Single mutations in a minibinder against a predicted GNAT-family N-acyltransferase from Sharpea

The binder covered a mostly helical surface of the target, a predicted GNAT-family N-acyltransferase from Sharpea, where aliphatic and aromatic side chains lay alongside acidic ones. The 67-residue minibinder met this surface with three strands and neighbouring loops. All structures and outcomes came from model predictions, and experiments might show different effects on binding.

Target sequence (possibly one domain of the protein): MIKEIEYNQEVHDLVLEVFEACIAKDYSMAGQAYFKTVLEEYDYLNSHHVFYGLFEKDKLVGVIGYQDDVITFFYVRKDFQKKGYGRQLIAYVLKKMKGEYVYVDASPYALAIYEHLGFKKMEEMKTVDGIKTISMVYGGER

Starting binder sequence: SAEEILEALGEEAKAAAAARGVKLRYSVYEDDDGLPSLAIVEFKKDENGNSYPVPETYTIKKSDLEQ

Structure prediction before any mutation:
Amino acid sequence: MIKEIEYNQEVHDLVLEVFEACIAKDYSMAGQAYFKTVLEEYDYLNSHHVFYGLFEKDKLVGVIGYQDDVITFFYVRKDFQKKGYGRQLIAYVLKKMKGEYVYVDASPYALAIYEHLGFKKMEEMKTVDGIKTISMVYGGER
Amino acid sequence: SAEEILEALGEEAKAAAAARGVKLRYSVYEDDDGLPSLAIVEFKKDENGNSYPVPETYTIKKSDLEQ
């Protein structure tokens, strides 16, 4: 079940757990510090992002967030990966987001999922603020 | 200690930002070379009033730690 949520401690813990297990290797220590420092400001996150949580039997197993036309958060608990939950979350917010195009700066962790769903790479992998990402775009009818 | 110096710098930066009406958070961390560092994030406003984070990083040199 997918529902709109606020970024709270439960969401924060999930994000950090997935980050440390799956994503942190693509960040410099400065990039990790920047990311974690921004994550401490819940009021900023909630005022600038729309978050959706995926629940399995009342357990939060995945989170996706967007700001304007950009997917900014995408995390699925490691034990629940490769079960289609990531695809469900992305497909869900693509229906909600209203821009003609949807953008993401994808970590290598999520690249294959975005490509499978029709996102196209805009450029080669780059490092911005100590973070390795690949800018991608999804266009057309949603 | 180096961490205490960086915490003091972070608190000073936070107070100075608050005097300008700007929210600032900081973290003390260890960089890729194992050196104590300070991450500073200001939450600035664009032309439409939307907040966005602006990062800055400071690393204490190893020689400064070995005094």

Each step made one mutation in the binder and compared the result with the reference, meaning the best design up to that point.

Step 1. Pro55→Lys, in the third strand, was predicted to boost binding. Like the proline, the lysine packed against the target's Tyr34, but it also formed a salt bridge with the target's Asp129. Elsewhere, binder Ala39 lost its packing on target Ala33. A long, positive side chain may have suited a site with both an aromatic ring and a carboxylate within reach. Lys55 was carried forward.

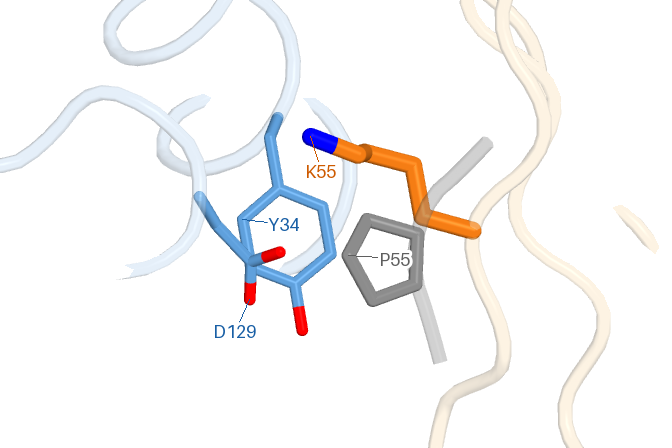
Pro55→Lys beside target Tyr34 and Asp129, with the old side chain in gray, the new one in orange and target residues in blue. Each close-up shows one of several predicted models, with close polar atoms joined by dashes; some don't hold up in repeat predictions, and the text doesn't count them.

Step 2. Asp31→Ile, in the first strand, made the design far less likely to bind, by the model. The aspartate had only grazed the target's Met29, and the variant could not be placed reliably on the target. So slight a contact did not explain the loss, and the reference was kept.

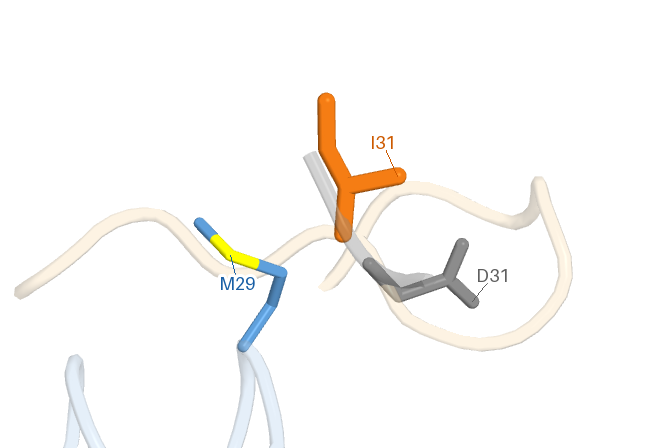
Asp31→Ile near target Met29, with the variant superimposed on the earlier pose.

Step 3. Phe43→Tyr, in the second strand, gave a much poorer predicted binder. The phenylalanine had packed against target Val38, Glu41 and Tyr44, whereas the tyrosine no longer rested on Val38. Binder Arg25 also lost its hydrogen bond to the backbone of target Glu40, and binder Asp32 its packing on target Ser28. The site apparently had trouble accommodating an added hydroxyl, and Phe43 stayed.

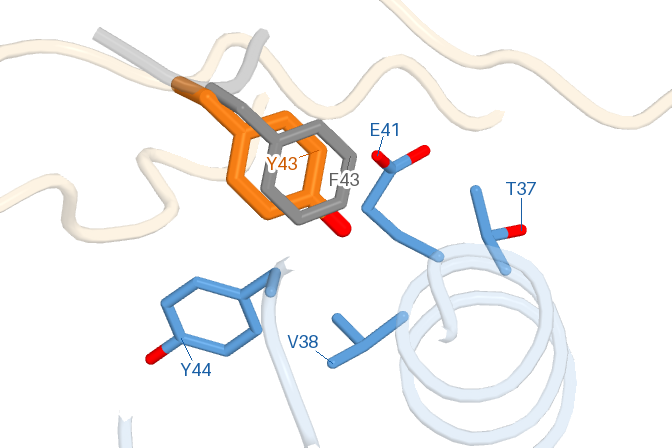
Phe43→Tyr with target Thr37, Val38, Glu41 and Tyr44.

Step 4. With Asn50→Gln, in the third strand, predicted binding was essentially unchanged. The longer amide packed against the target's His48, which the asparagine had only brushed. The closer contact brought no evident benefit and the mutation was not adopted.

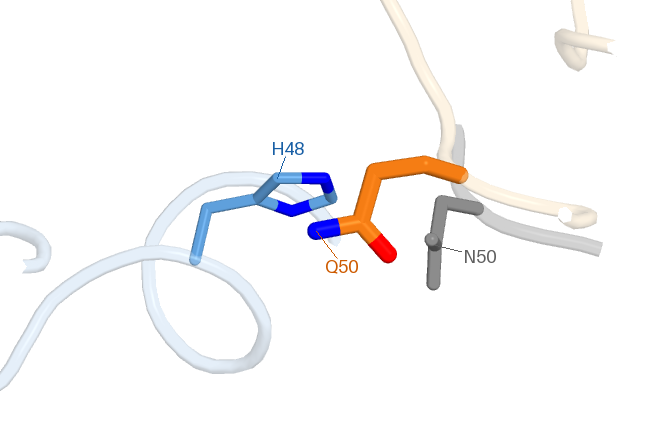
Asn50→Gln next to target His48.

Step 5. Tyr29→Trp, in the first strand, was predicted to diminish binding sharply. The tyrosine had lain across target Met29, Ala30 and Ala33, and with tryptophan the model found no convincing binding arrangement. Small alanine side chains let a ring lie close to a helix, and the larger indole perhaps could not fit in the same way. Tyr29 was retained.

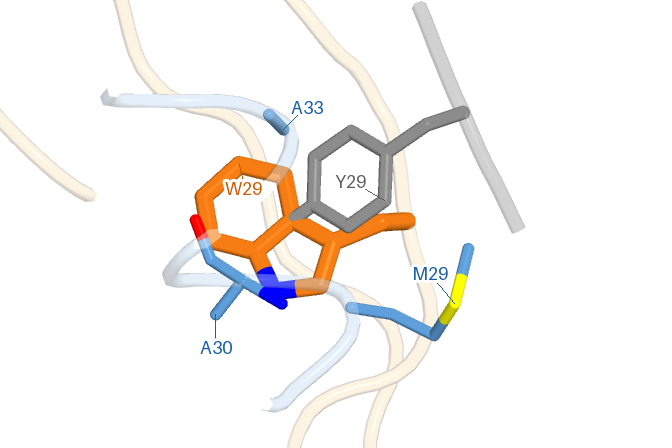
Tyr29→Trp with target Met29, Ala30 and Ala33.

Step 6. Asp32→Val, in the loop after the first strand, produced a far poorer predicted binder. The aspartate had packed against target Ser28 and Met29 and hydrogen-bonded to the Met29 backbone. The variant's position on the target was uncertain. A valine side chain cannot hydrogen-bond, so this end of the interface may have lost a polar anchor. The mutation was dropped.

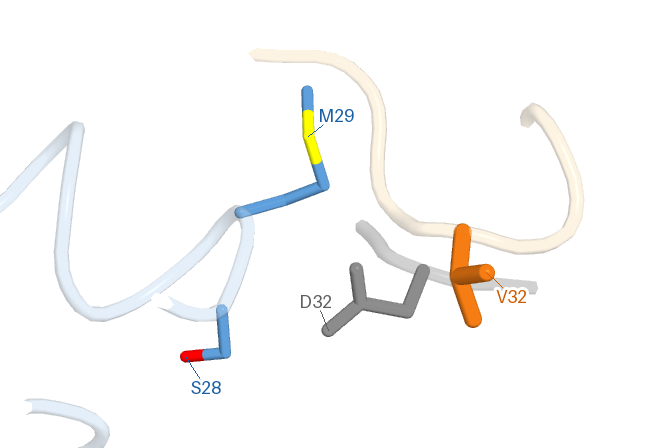
Asp32→Val beside target Ser28 and Met29.

Step 7. After Phe43→Leu, the design was much less likely to bind, by the model. No dependable complex emerged to replace the one in which the ring packed on target Val38, Glu41 and Tyr44. Leucine is nonpolar but smaller and branched, which suggested that shape mattered here as well as hydrophobicity. The reference stood.

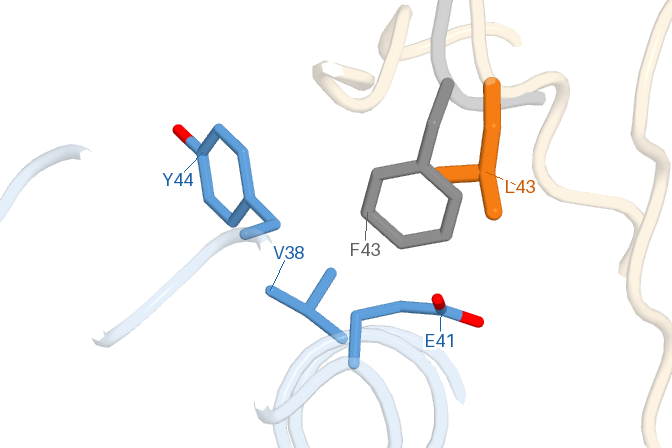
Phe43→Leu with target Val38, Glu41 and Tyr44.

Step 8. Thr57→Ile, in the third strand, yielded a better predicted binder. Neither residue made a persistent contact with the target, so the interface offered no explanation. Isoleucine favors strand conformations and might have steadied the binder itself, although this was conjecture. Ile57 joined Lys55 in the reference.

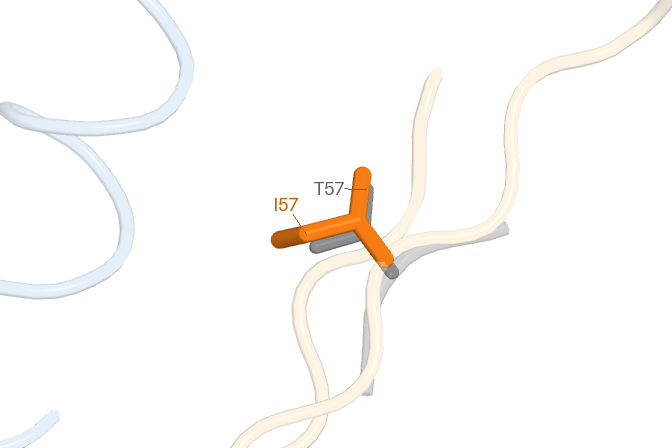
Thr57→Ile, with no target residue close enough to be drawn.

Step 9. Lys55→Glu was predicted to diminish binding. Both side chains packed against the target's Tyr34, and the lysine's salt bridge from step 1 was no longer evident in the reference, so the direct contacts did not distinguish them. A negative charge near the target's Asp129 was nonetheless a plausible cause, consistent with lysine also outperforming proline. Lys55 remained.

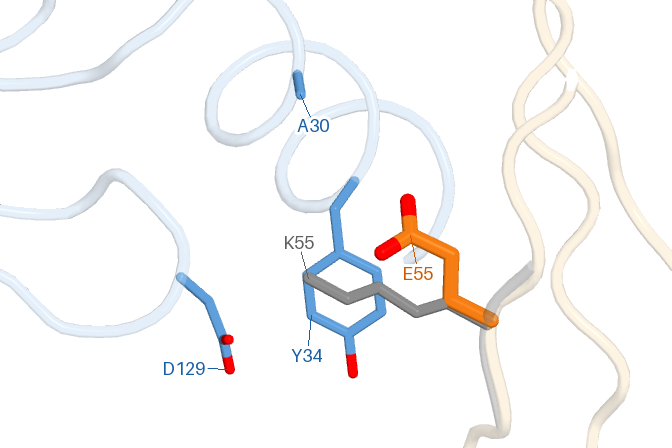
Lys55→Glu with target Ala30, Tyr34 and Asp129.

Step 10. Ser51→Trp, in the third strand, left the design less likely to bind, by the model. Like the serine, the tryptophan packed on target Tyr44 and hydrogen-bonded through its own backbone to target His48. The extra bulk gained no new partner, and the contacts gave no clear reason for the decline. The serine was kept.

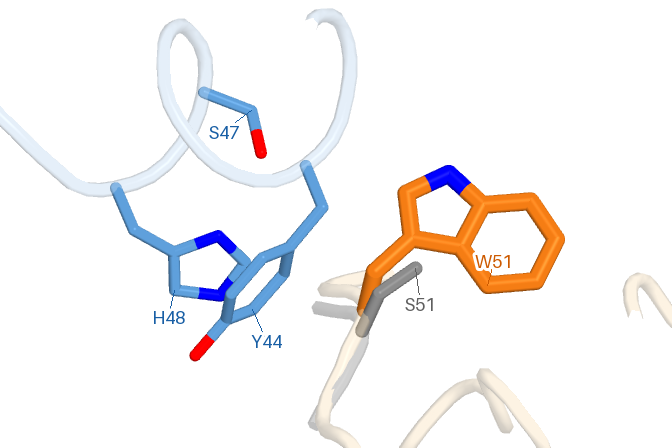
Ser51→Trp with target Tyr44, Ser47 and His48.

Step 11. A large drop in predicted binding followed Phe43→Ser. The model could not settle on a placement for the variant. A small, polar serine probably left empty the space that the ring had filled against target Val38, Glu41 and Tyr44, and the mutation was discarded.

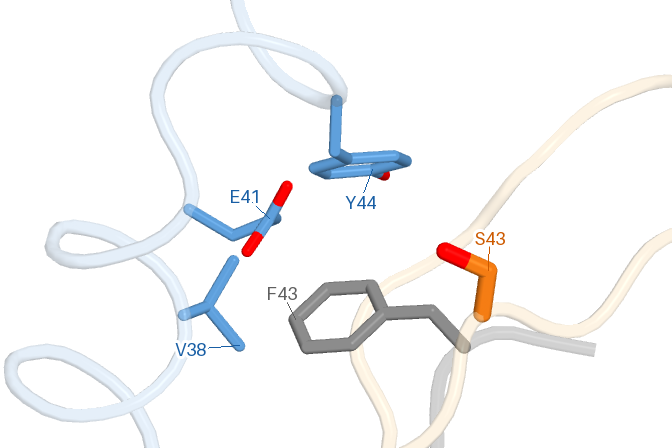
Phe43→Ser, overlaid on the earlier pose, with target Val38, Glu41 and Tyr44.

Step 12. Lys23→Glu, in the loop before the first strand, made a much poorer predicted binder. The lysine had formed a salt bridge with the target's Glu41, and the variant had no reliable docked position. Reversing the charge presumably turned an attraction into a repulsion at this acidic stretch of helix. Lys23 was retained.

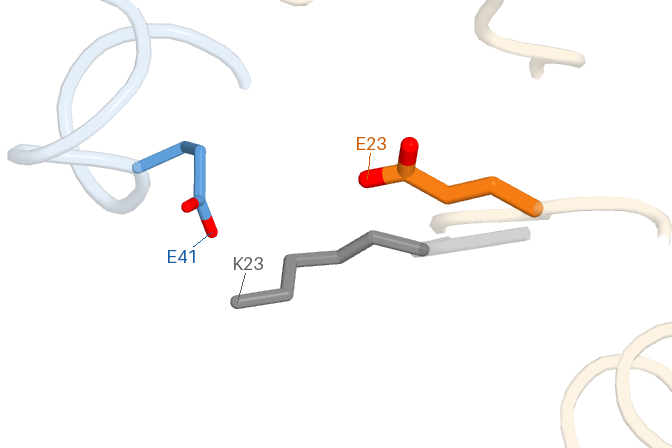
Lys23→Glu near target Glu41, with the variant laid over the earlier pose.

Step 13. Phe43→Met was predicted to diminish binding greatly. The ring's packing on target Val38, Glu41 and Tyr44 was exchanged for a complex in which the model had little confidence. Methionine is hydrophobic and flexible but has no flat face. Together with tyrosine, leucine and serine, it pointed to a site suited to an unsubstituted aromatic ring, and Phe43 stayed.

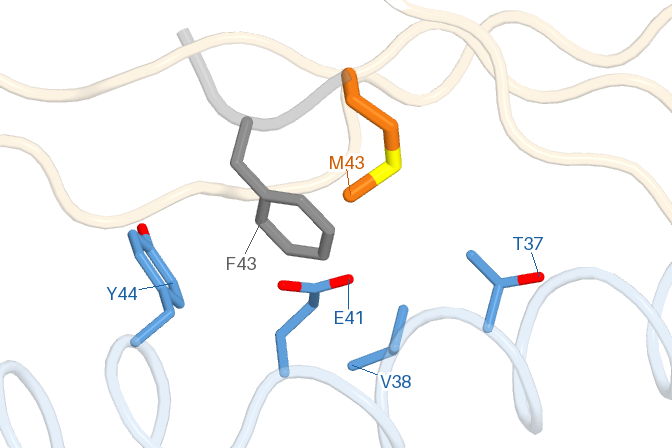
Phe43→Met with target Thr37, Val38, Glu41 and Tyr44.

Step 14. The Pro53→Met variant, altered in the third strand, was a poorer predicted binder. Methionine preserved the proline's packing on target Tyr44 and also reached target Val38. Binder Val41 gained contact with Val38 too, while binder Phe43 lost it. The longer side chain may have crowded the phenylalanine, or the strand may have missed the proline's rigidity. Pro53 was kept.

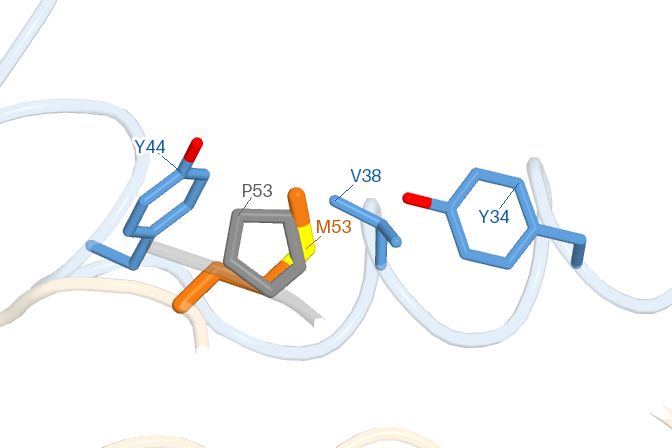
Pro53→Met with target Tyr34, Val38 and Tyr44.

Step 15. By the model, Val41→Lys, in the second strand, made binding far less likely. The valine had packed against target Tyr34 and Thr37 near the middle of the interface, and the variant found no credible fit. A long, charged side chain was probably hard to bury there, despite the acidic residues elsewhere on the target. The reference did not change.

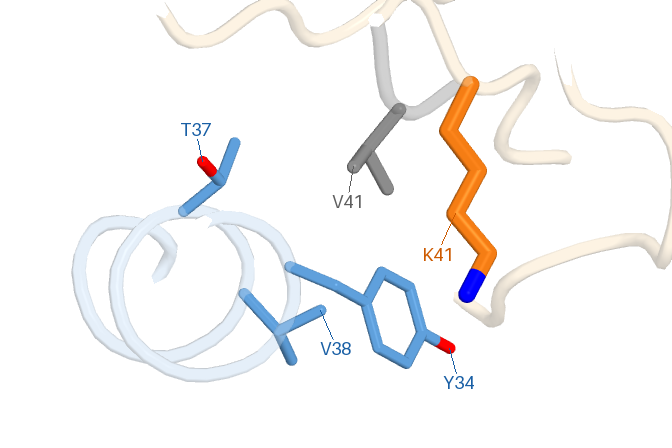
Val41→Lys, superimposed on the earlier pose, with target Tyr34, Thr37 and Val38.

Step 16. Lys23→Asn was predicted to diminish binding substantially. The short, neutral asparagine made only glancing contact with target Glu41 in place of the salt bridge. Binder Arg25 lost both its packing on target Glu40 and its hydrogen bond to that residue's backbone, although binder Pro53 gained packing on target Val38. With step 12, this suggested that avoiding repulsion was not enough and that a long, positive side chain was needed. Lys23 remained.

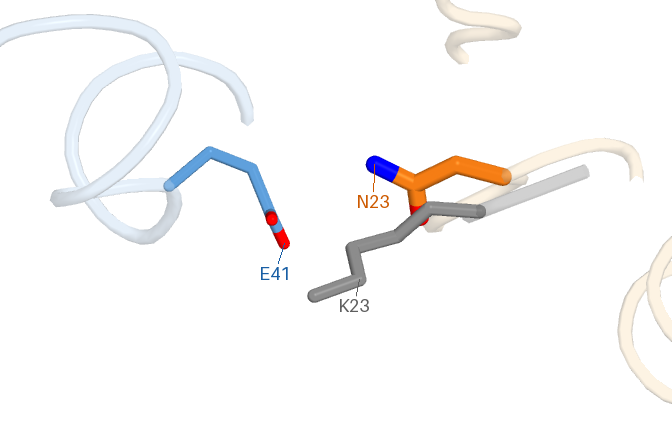
Lys23→Asn beside target Glu41.

Step 17. Tyr26→Glu, in the first strand, resulted in a far poorer predicted binder. The tyrosine had scarcely reached the target's Thr37, yet the variant could not be positioned with any certainty. The target contact did not account for this, and the ring may instead have supported the binder's own fold. The mutation was rejected.

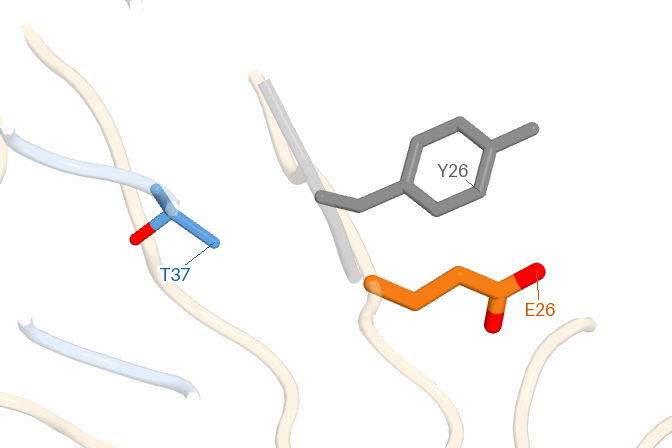
Tyr26→Glu near target Thr37.

Step 18. Asn50→Lys left the design about as likely to bind as the reference, by the model. The lysine packed against target His48, where the asparagine had made only marginal contact, and binder Arg25 lost its hydrogen bond to the backbone of target Glu40. As with glutamine, reaching His48 gave no net gain, suggesting a tolerant position. Asn50 was left in place.

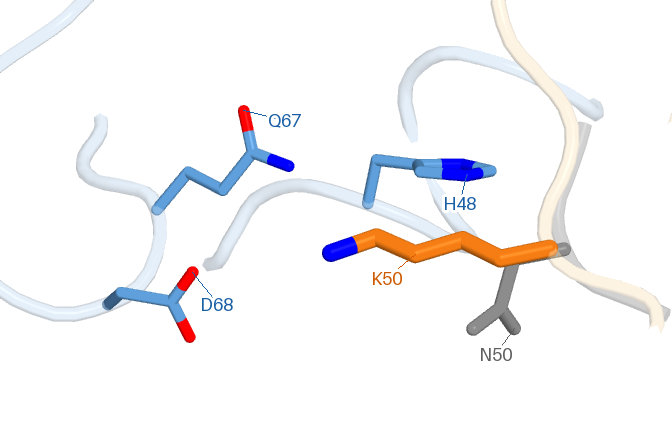
Asn50→Lys with target His48, Gln67 and Asp68.

Step 19. Ala39→Ile, in the second strand, was predicted to boost binding. The alanine had only skimmed target Ala33, whereas the isoleucine packed against both Ala33 and the target's Tyr34. The larger, branched side chain probably filled spare room against a nonpolar part of the helix while also suiting the strand. Ile39 was carried forward.

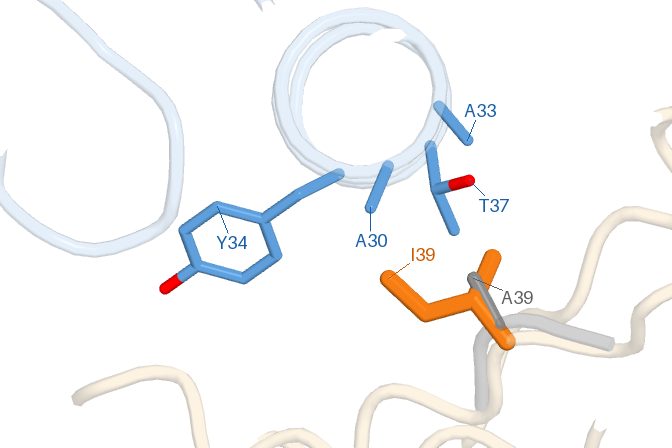
Ala39→Ile with target Ala30, Ala33, Tyr34 and Thr37.

The best design overall combined Ala39→Ile, Pro55→Lys and Thr57→Ile. It was a far better predicted binder than the starting design, and its interface was modelled with confidence.

Final binder sequence: SAEEILEALGEEAKAAAAARGVKLRYSVYEDDDGLPSLIIVEFKKDENGNSYPVKEIYTIKKSDLEQ

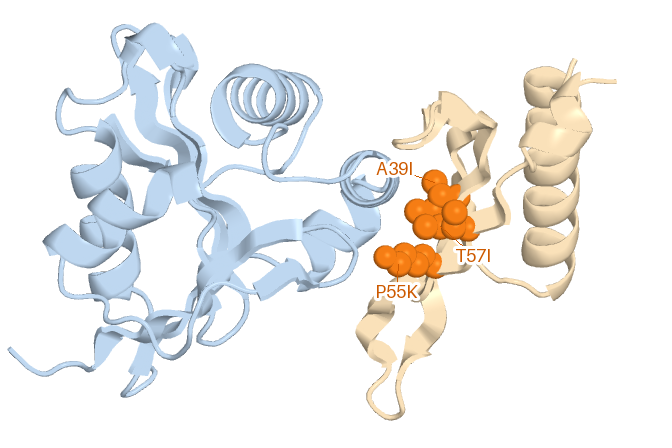
The whole final complex, with the target in pale blue, the binder in pale orange and the side chains that differ from the start as orange spheres.

The predictions favored a closely fitted, largely nonpolar centre. Binder Tyr29 lay over target Met29, Ala30 and Ala33, and binder Ile39 and Val41 flanked target Tyr34. Binder Phe43 rested against target Val38, Glu41 and Tyr44, with binder Pro53 and the small Ser51 also on Tyr44. Added bulk helped at position 39, where alanine fell short of the helix, but not at positions 29, 51 or 53.

Around this centre, the predictions favored polar partners matched to the target. In the final model, binder Lys23 formed salt bridges with target Glu41 and Asp43, and binder Arg25 with Glu41. Binder Asp32 hydrogen-bonded to the backbone of target Met29, binder Ser27 to target Thr37, and the backbone of binder Ser51 to target His48, although Arg25 and Ser27 were never varied. Lysine was preferred at position 55, against target Tyr34, even without a lasting salt bridge. Isoleucine was preferred at position 57, away from the target, and position 50 appeared indifferent.

The changes to avoid, according to the model, were replacing Phe43 even with a similar residue, removing the positive charge at position 23, putting a charge at position 41 or an acid at position 55, and making position 32 nonpolar. Binder Tyr26 and Asp31 were also best left alone, despite their slight contact with the target.